Designing a nanobody against a Nocardiopsis DUF4259 protein

The surface this nanobody covers combines helices bearing acidic side chains with loops that carry aromatic and aliphatic ones. It belongs to a DUF4259 domain-containing protein from an unclassified Nocardiopsis. Every structure and binding verdict here comes from computation, with nothing measured.

Target sequence: MGTWGAGVFENDTAEDLLEALAPMDSGGRERLLVSVLAPAGSVDPAEALAGVALVAVGISGNPVFSGAEDHPGMENWFRRDSLVGICGIALRVLQVMENESHQYWNGWIDEDDKAEALVDVARMKSMLSGG

Starting nanobody: EVQLVESGGGLVEAGGSLRLSCVASGLTFSSYNMAWFRQVPGQEREFVSHISHKGRNKYYADSVKGRFTISRDNAKNAMYLQMNELKPDDTAVYYCAASSLSNPPRVDPENYDFWGQGTQVTVSS

This is the structural model for those sequences.
């Protein structure tokens, strides 16, 4: 059982991304977010999911994920026209990641943590799909 | 060159305690997630415990929950495993492992980039 939580922002990798983004200007934030969502095989899945969550937060205006409260205003970190332009990329990352046969879901130690993580994936999908 | 060096193993009576250490060099330790694995001859390496690179996420195999505690000290480039209430079934070679891959932890050894040479723990009945 993890000692933090298993939500999309509840890990050191996601927090490193949030801490890097917070002091950047909008151009820097956009470049980093795009790189995190790139389809290269070397991109860390936890970092990619955090990037998708940021798109979802920015599109919906709703920073619903646990841990977002440590970075107030994250729903405004990106310009909306920039987010619309990358929403398709974020959805493709989710399509890959929501498949439970993806390596990311193999070998989870705690099934309750895995279930919590999958709830956040479903939430992101709904937020990006207009639902 | 990356090196992970385990220490603190030994012979202990059932019910006793040991504290393992893993000291790292040749890497930026605070950027790596760390794990303990163990291996009995003729068996595959078995996941024991994992700690995220800042230490906020800690994970344990069901067989050691409540008895083992993982910790790290990034200023000393070190990771620790406090093992209490030891059982003969805990007898194994214990390995320190490092991964730059994210949380959540992985039970599969193939997801770890660097390994120590191991330290023997023997629990007598």
């Amino acid at each position: 059982m993890g000692t933090w939580g298993a939500g999309v922002f509840e890990n050191d990798t996601a927090e490193d991304l949030l801490e890097a983004l917070a002091p950047m200007d909008s151009g820097g934030r956009e470049r980093l977010l795009v790189s995190v969502l790139a389809p290269a095989g070397s991109v860390d899945p936890a970092e990619a999911l955090a990037g998708v969550a940021l798109v979802a937060v920015g599109i919906s205006g709703n920073p619903v994920f646990s841990g977002a409260e440590d970075h107030p205003g994250m729903e405004n970190w990106f310009r909306r026209d920039s987010l619309v332009g990358i929403c398709g990329i974020a959805l493709r990352v989710l399509q890959v990641m929501e498949n439970e046969s993806h390596q990311y879901w193999n070998g989870w130690i705690d099934e309750d943590d895995k279930a919590e993580a999958l709830v956040d994936v479903a939430r992101m999908k709904s937020m990006l799909s207009g639902g | 060159e990356v090196q992970l060096v385990e220490s603190g193993g030994g012979l202990v009576e059932a019910g006793g305690s040991l504290r393992l250490s893993c000291v790292a060099s040749g890497l930026t330790f605070s950027s790596y997630n760390m794990a303990w694995f163990r291996q009995v001859p003729g068996q595959e390496r078995e996941f024991v415990s994992h700690i995220s690179h800042k230490g906020r996420n800690k994970y344990y195999a069901d067989s050691v929950k409540g008895r083992f505690t993982i910790s790290r000290d990034n200023a000393k480039n070190a990771m620790y495993l406090q093992m209490n209430e030891l059982k003969p079934d805990d007898t194994a070679v214990y390995y320190c492992a490092a991964s730059s891959l994210s949380n959540p932890p992985r039970v599969d050894p193939e997801n770890y980039d660097f390994w120590g040479q191991g330290t023997q723990v023997t629990v007598s009945s």

Numbering is sequential along each chain, with no antibody scheme. Swaps are always in the binder, and each variant is built on and compared with the current lead. The first lead is the starting nanobody, which has no reliable modelled pose.

Q: Is the variant with Lys54 to Ala in CDR2 and Pro104 to Ile in CDR3 worse at binding than the current lead?

A: Yes, it is predicted to be worse. Neither design docks convincingly, so contacts cannot say why.

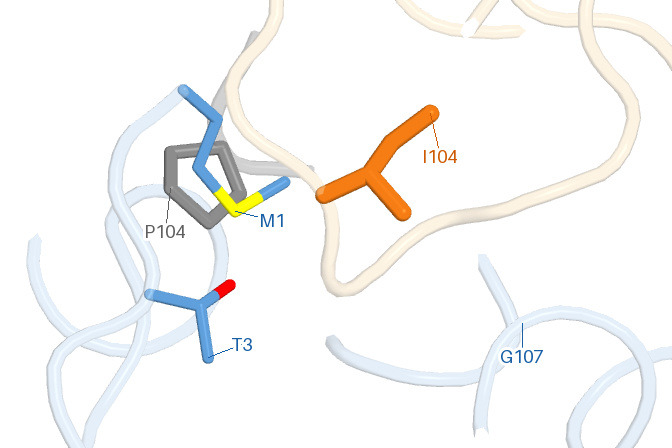
Pro104 to Ile near target Met1, Thr3 and Gly107, with the old binder laid onto the new pose, the old side chain gray, the new one orange and target residues blue. Dashes in these pictures mark polar contacts in a single prediction; only those that persist from model to model count as bonds in the text.

Q: Do Arg56 to Asn in CDR2 and Arg106 to Pro in CDR3 improve binding, or are they a liability?

A: They are a predicted liability. Losing two positive charges may hurt against an acidic surface, but there is no dependable pose to check.

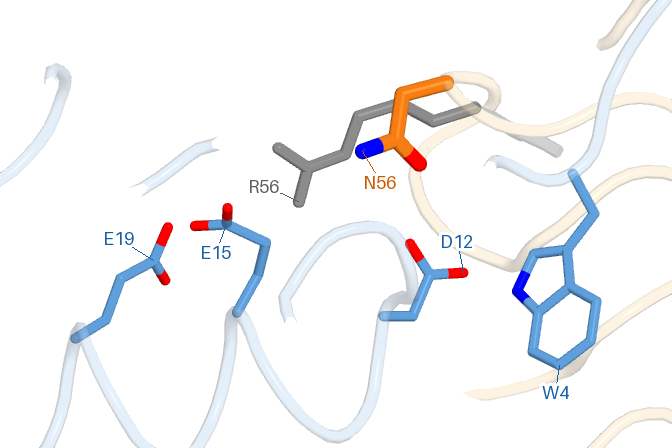
Arg56 to Asn near target Trp4, Asp12, Glu15 and Glu19.

Q: Should I worry that Tyr59 to Ser in CDR2 might wreck binding?

A: No, it seems to leave predicted binding about the same. The placement is uncertain with or without the ring, so this says little about the position. The lead stays.

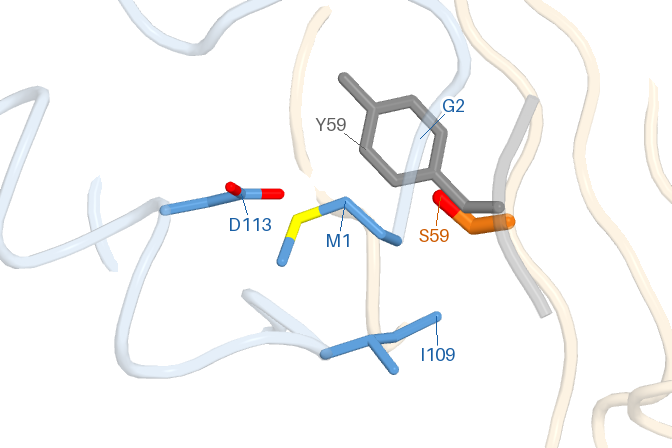
Tyr59 to Ser near target Met1, Gly2, Ile109 and Asp113.

Q: Is it correct that Ser52 to Lys in CDR2 outperforms the current lead?

A: Incorrect; it is predicted to underperform. No trustworthy pose explains this, but extra positive charge alone does not appear to be enough.

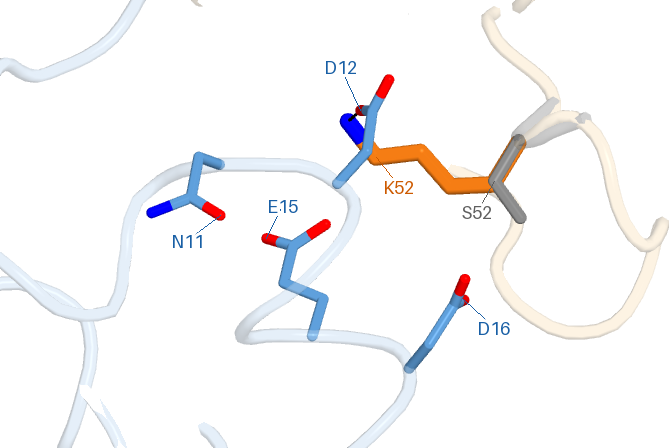
Ser52 to Lys near target Asn11, Asp12, Glu15 and Asp16, with the old binder laid onto the new pose.

Q: With Asn103 to Trp in CDR3, is binding increased, decreased or unchanged?

A: Increased, the prediction says, and this variant becomes the lead. A credible pose appears, with the tryptophan resting against target Asn11, Ala46, Tyr104 and Trp108 and hydrogen bonding to that tyrosine. Its broad ring probably anchors the loop on this partly aromatic patch as a small amide could not.

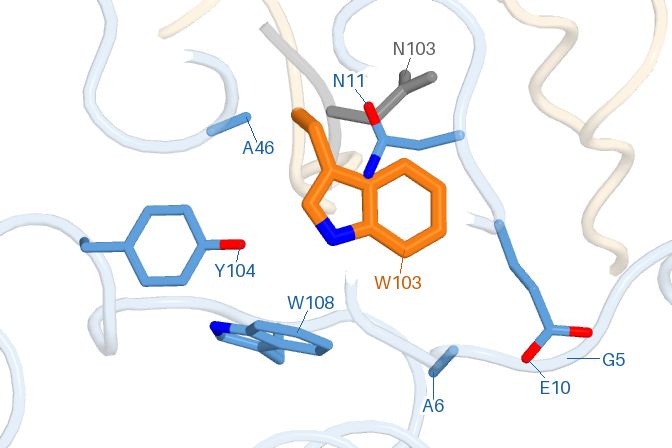
Asn103 to Trp among target Asn11, Ala46, Tyr104 and Trp108.

Q: Is the variant with Lys54 to Arg and, in CDR3, Ser102 to Thr a worse binder than the current lead?

A: No, it is predicted to be better and takes the lead. Arg54 keeps the lysine's salt bridges to target Asp16 and Glu19 and its contacts with Asp12, while also lying against Glu15 and Asp16. Its wide charged tip plausibly suits this acidic cluster. Binder Thr102 retains the hydrogen bond to target Asp44 and adds one to Thr13, although binder Arg56 lets go of target Asp12 and Glu15. Neither swap can be credited alone.

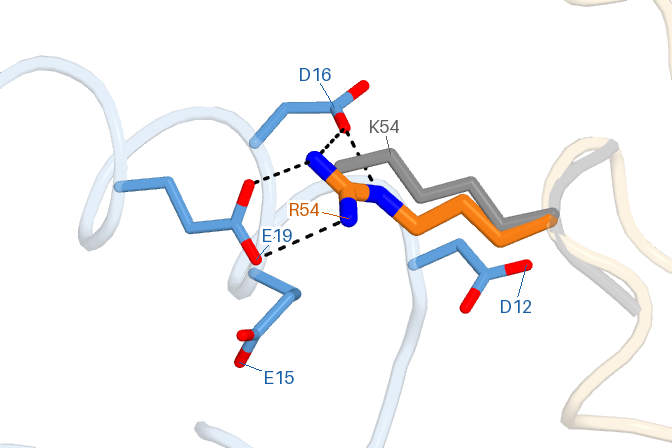
Lys54 to Arg beside target Asp12, Glu15, Asp16 and Glu19.

Q: Do Thr102 to Ser and Val107 to Lys, both in CDR3, help binding or hinder it?

A: They improve predicted binding, and both are carried forward. The restored serine makes the same contacts as the threonine, so the methyl group looks dispensable. Lys107 leans on target Ile109 as valine did and adds a backbone-to-backbone hydrogen bond with target Gly107. Binder His50 now reaches that isoleucine too.

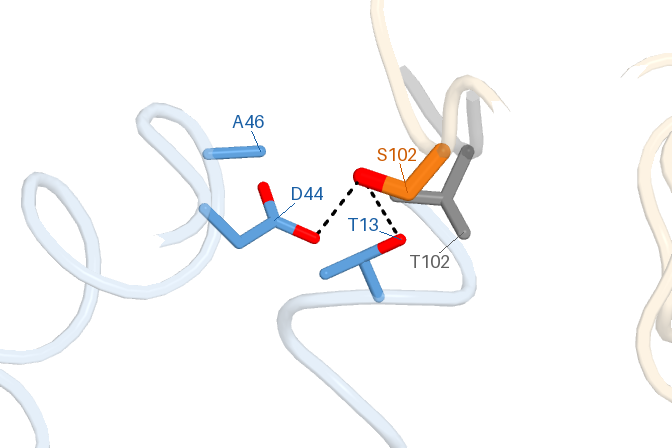
Thr102 to Ser beside target Thr13, Asp44 and Ala46.

Q: Should I worry that Pro104 to Gly might wreck binding?

A: Yes, binding is predicted to worsen sharply. The proline sits against target Tyr104 and Trp108, and with glycine the pose becomes unreliable. This particular lead may depend on that ring for contact or for loop stiffness.

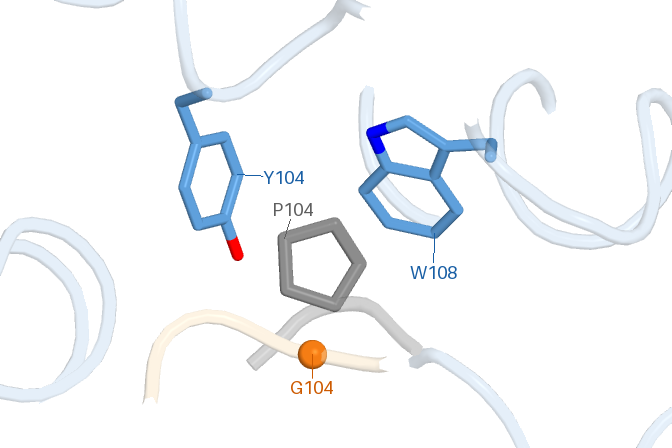
Pro104 to Gly near target Tyr104 and Trp108, with the variant laid onto the earlier pose.

Q: Is it correct that Arg106 to Glu outperforms the current lead?

A: Incorrect; it is predicted to underperform badly. Arginine rests on target Gly107, which glutamate only grazes. Binder His50 loses target Ile109, and binder Tyr59 and Ser102 lose hydrogen bonds to target Asp113 and Thr13, respectively. A negative charge facing an already acidic target may unsettle the wider interface.

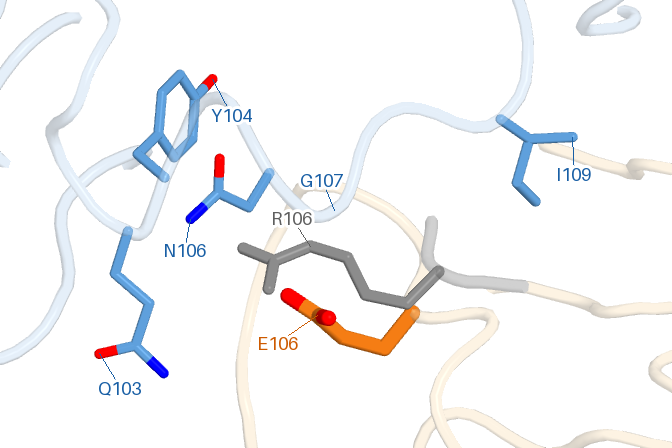
Arg106 to Glu near target Asn106, Gly107 and Ile109.

Q: With Arg54 to Tyr, Trp103 to Tyr and Pro105 to Phe, is binding increased, decreased or unchanged?

A: Greatly decreased in the prediction, and no firm pose remains. The swaps remove the charge behind the CDR2 salt bridges, shrink the CDR3 tryptophan and replace a proline touching target Ile109 with a bulky ring. Any of these could be responsible.

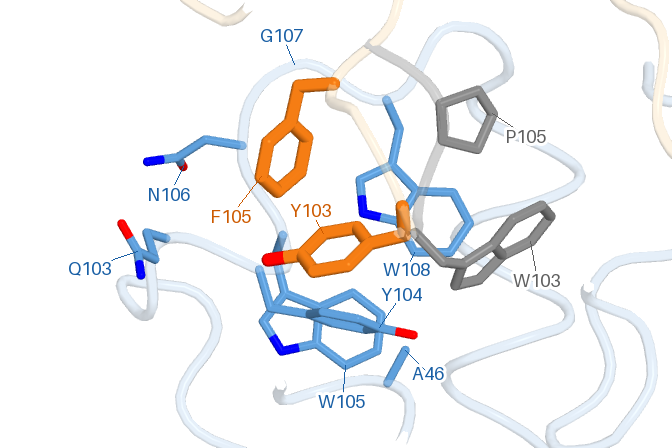
Trp103 to Tyr and Pro105 to Phe near target Ala46, Tyr104 and Trp108, with the variant laid onto the earlier pose.

Q: Is the variant with Tyr59 to Phe and Pro104 to Ala a worse binder than the current lead?

A: Yes, it is predicted to be far worse, with no settled pose. In the lead, Tyr59 lies against target Met1, Gly2 and Ile109 and hydrogen bonds to Asp113, and phenylalanine lacks the hydroxyl for that bond. But replacing Pro104 alone has already hurt this lead, so the hydroxyl's share is unclear.

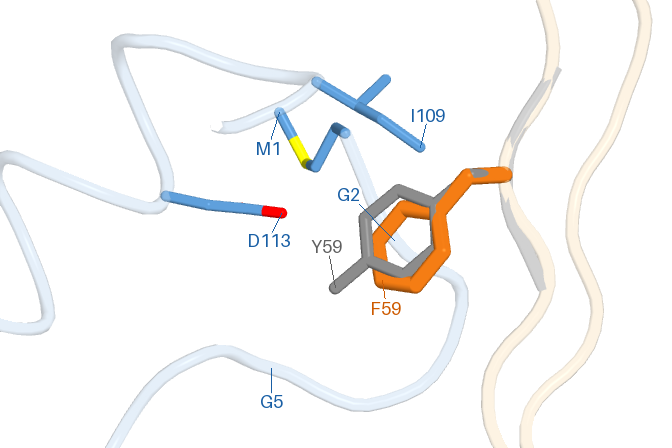
Tyr59 to Phe near target Met1, Gly2, Ile109 and Asp113, with the variant laid onto the earlier pose.

Q: Do Lys58 to Gly in CDR2 and Arg106 to Leu improve binding, or are they a liability?

A: They are a large predicted liability, and the docking becomes uncertain. Lys58 holds target Thr3 through packing and backbone hydrogen bonds, which a flexible glycine might loosen. Leucine puts a nonpolar group where arginine met target Gly107. The two effects cannot be separated.

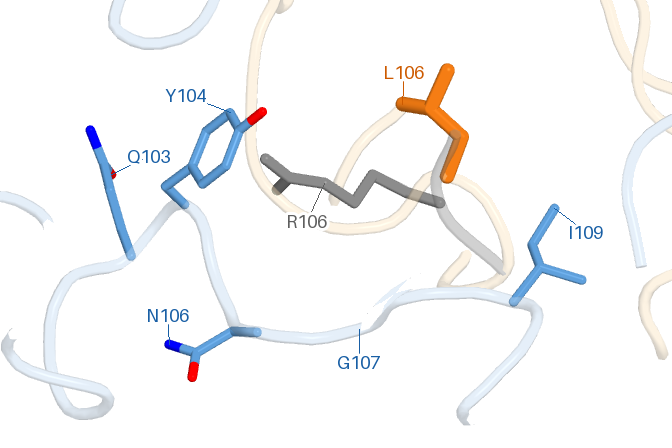
Arg106 to Leu near target Asn106, Gly107 and Ile109, with the variant laid onto the earlier pose.

Q: Should I worry that His50 to Phe in CDR2 might wreck binding?

A: No, it is expected to enhance binding, and it becomes the lead. Both rings touch target Ile109, but the nonpolar phenylalanine is probably the better partner for an aliphatic side chain. Binder Asn57 gains a hydrogen bond to the backbone of target Asp12, while binder His53 loses a bond to that residue and Trp103 loses its bond to target Tyr104.

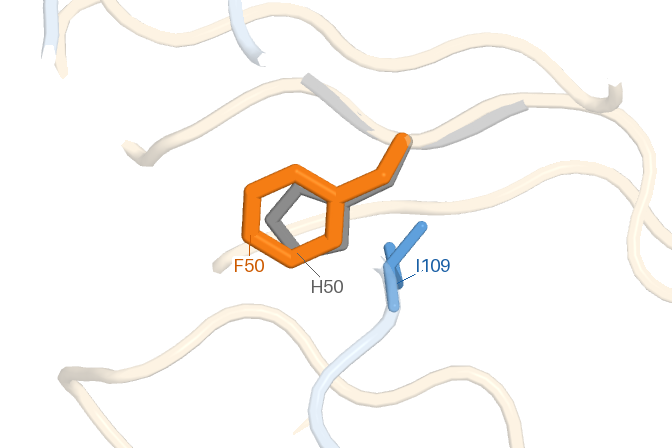
His50 to Phe beside target Ile109.

Q: Is it correct that Trp103 to Asn with Arg106 to Ser outperforms the current lead?

A: Incorrect; it is predicted to fall far short. Tryptophan covers target Asn11, Ala46 and Tyr104, whereas asparagine merely brushes the tyrosine. Serine moves the hydrogen bond at binder position 106 from the backbone of target Asn106 to that of Gly107. Given the earlier gain from tryptophan alone, its loss is the likelier cause.

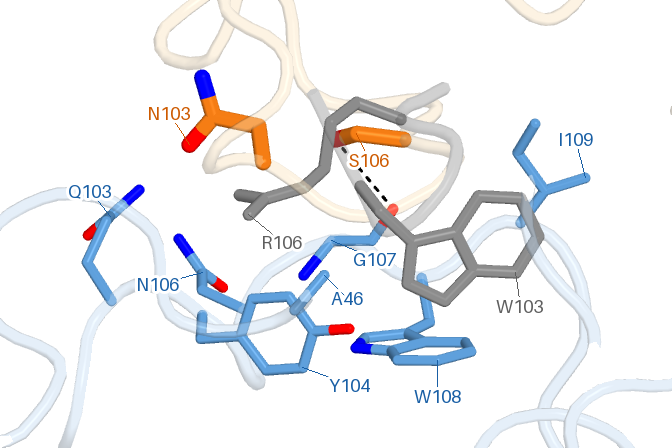
Trp103 to Asn and Arg106 to Ser near target Ala46, Tyr104, Asn106 and Gly107.

Q: With Ser52 to Ala, Pro104 to Gly and Arg106 to Ser, is binding increased, decreased or unchanged?

A: Increased, as modelled, and all three are kept. Ala52 stays against target Asp12 without serine's hydrogen bond. Gly104 trades proline's packing for a backbone-to-backbone bond with target Tyr104, and Ser106 bonds to the backbone of target Gly107. Binder Arg54 adds a salt bridge to target Glu15. Since glycine alone hurt an earlier lead, its effect seems to depend on its neighbours, and no single swap earns the credit.

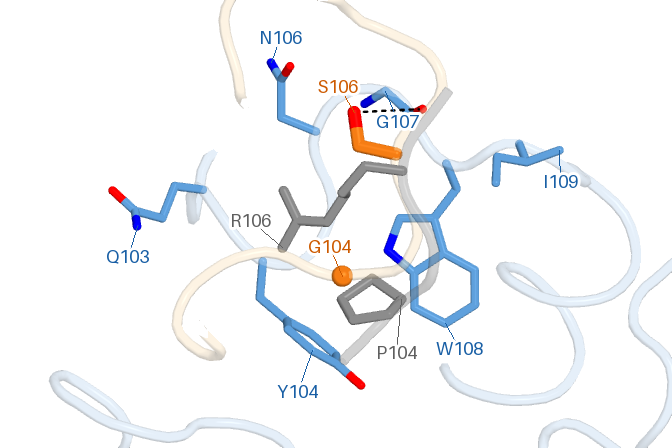
Arg106 to Ser and Pro104 to Gly near target Tyr104, Gly107 and Trp108.

This last variant is the best overall, with a confidently modelled interface and far better predicted binding than the start.

Final nanobody: EVQLVESGGGLVEAGGSLRLSCVASGLTFSSYNMAWFRQVPGQEREFVSFIAHRGRNKYYADSVKGRFTISRDNAKNAMYLQMNELKPDDTAVYYCAASSLSWGPSKDPENYDFWGQGTQVTVSS

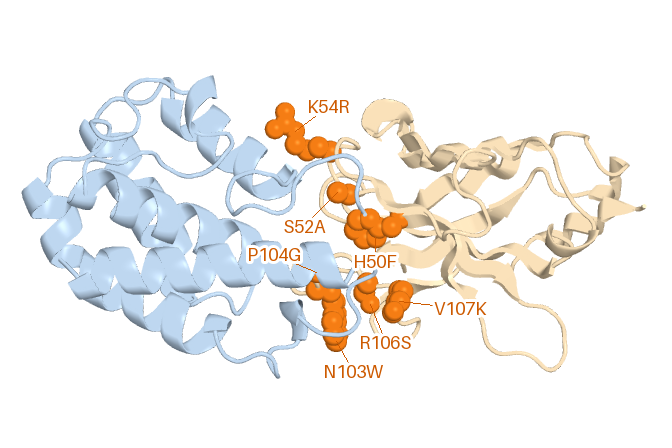
The whole final complex, with the target pale blue, the binder pale orange and the side chains that differ from the start as orange spheres.

For the target's acidic helix, spanning Asp12 to Glu19, the predictions favor long, positively charged side chains, supplied by binder Arg54 and Arg56. Around target Ile109 they favor nonpolar surface, from binder Phe47, Phe50, Tyr59 and the stem of Lys107, with Tyr59 also bonding to target Asp113. They favor tryptophan at binder position 103, though its partners shift and it ends up against target Gln103.

Backbone pairing completes the modelled interface: binder Lys58 meets target Thr3, and binder Gly104, Pro105 and Lys107 meet target Tyr104, Ile109 and Gly107, respectively. The predictions argue against glutamate at binder position 106, against lysine at 52 in the starting design, and against replacing Pro104 in isolation. Small residues at binder positions 52, 104 and 106 are favored only as a combination, with Phe50 and Trp103 in place.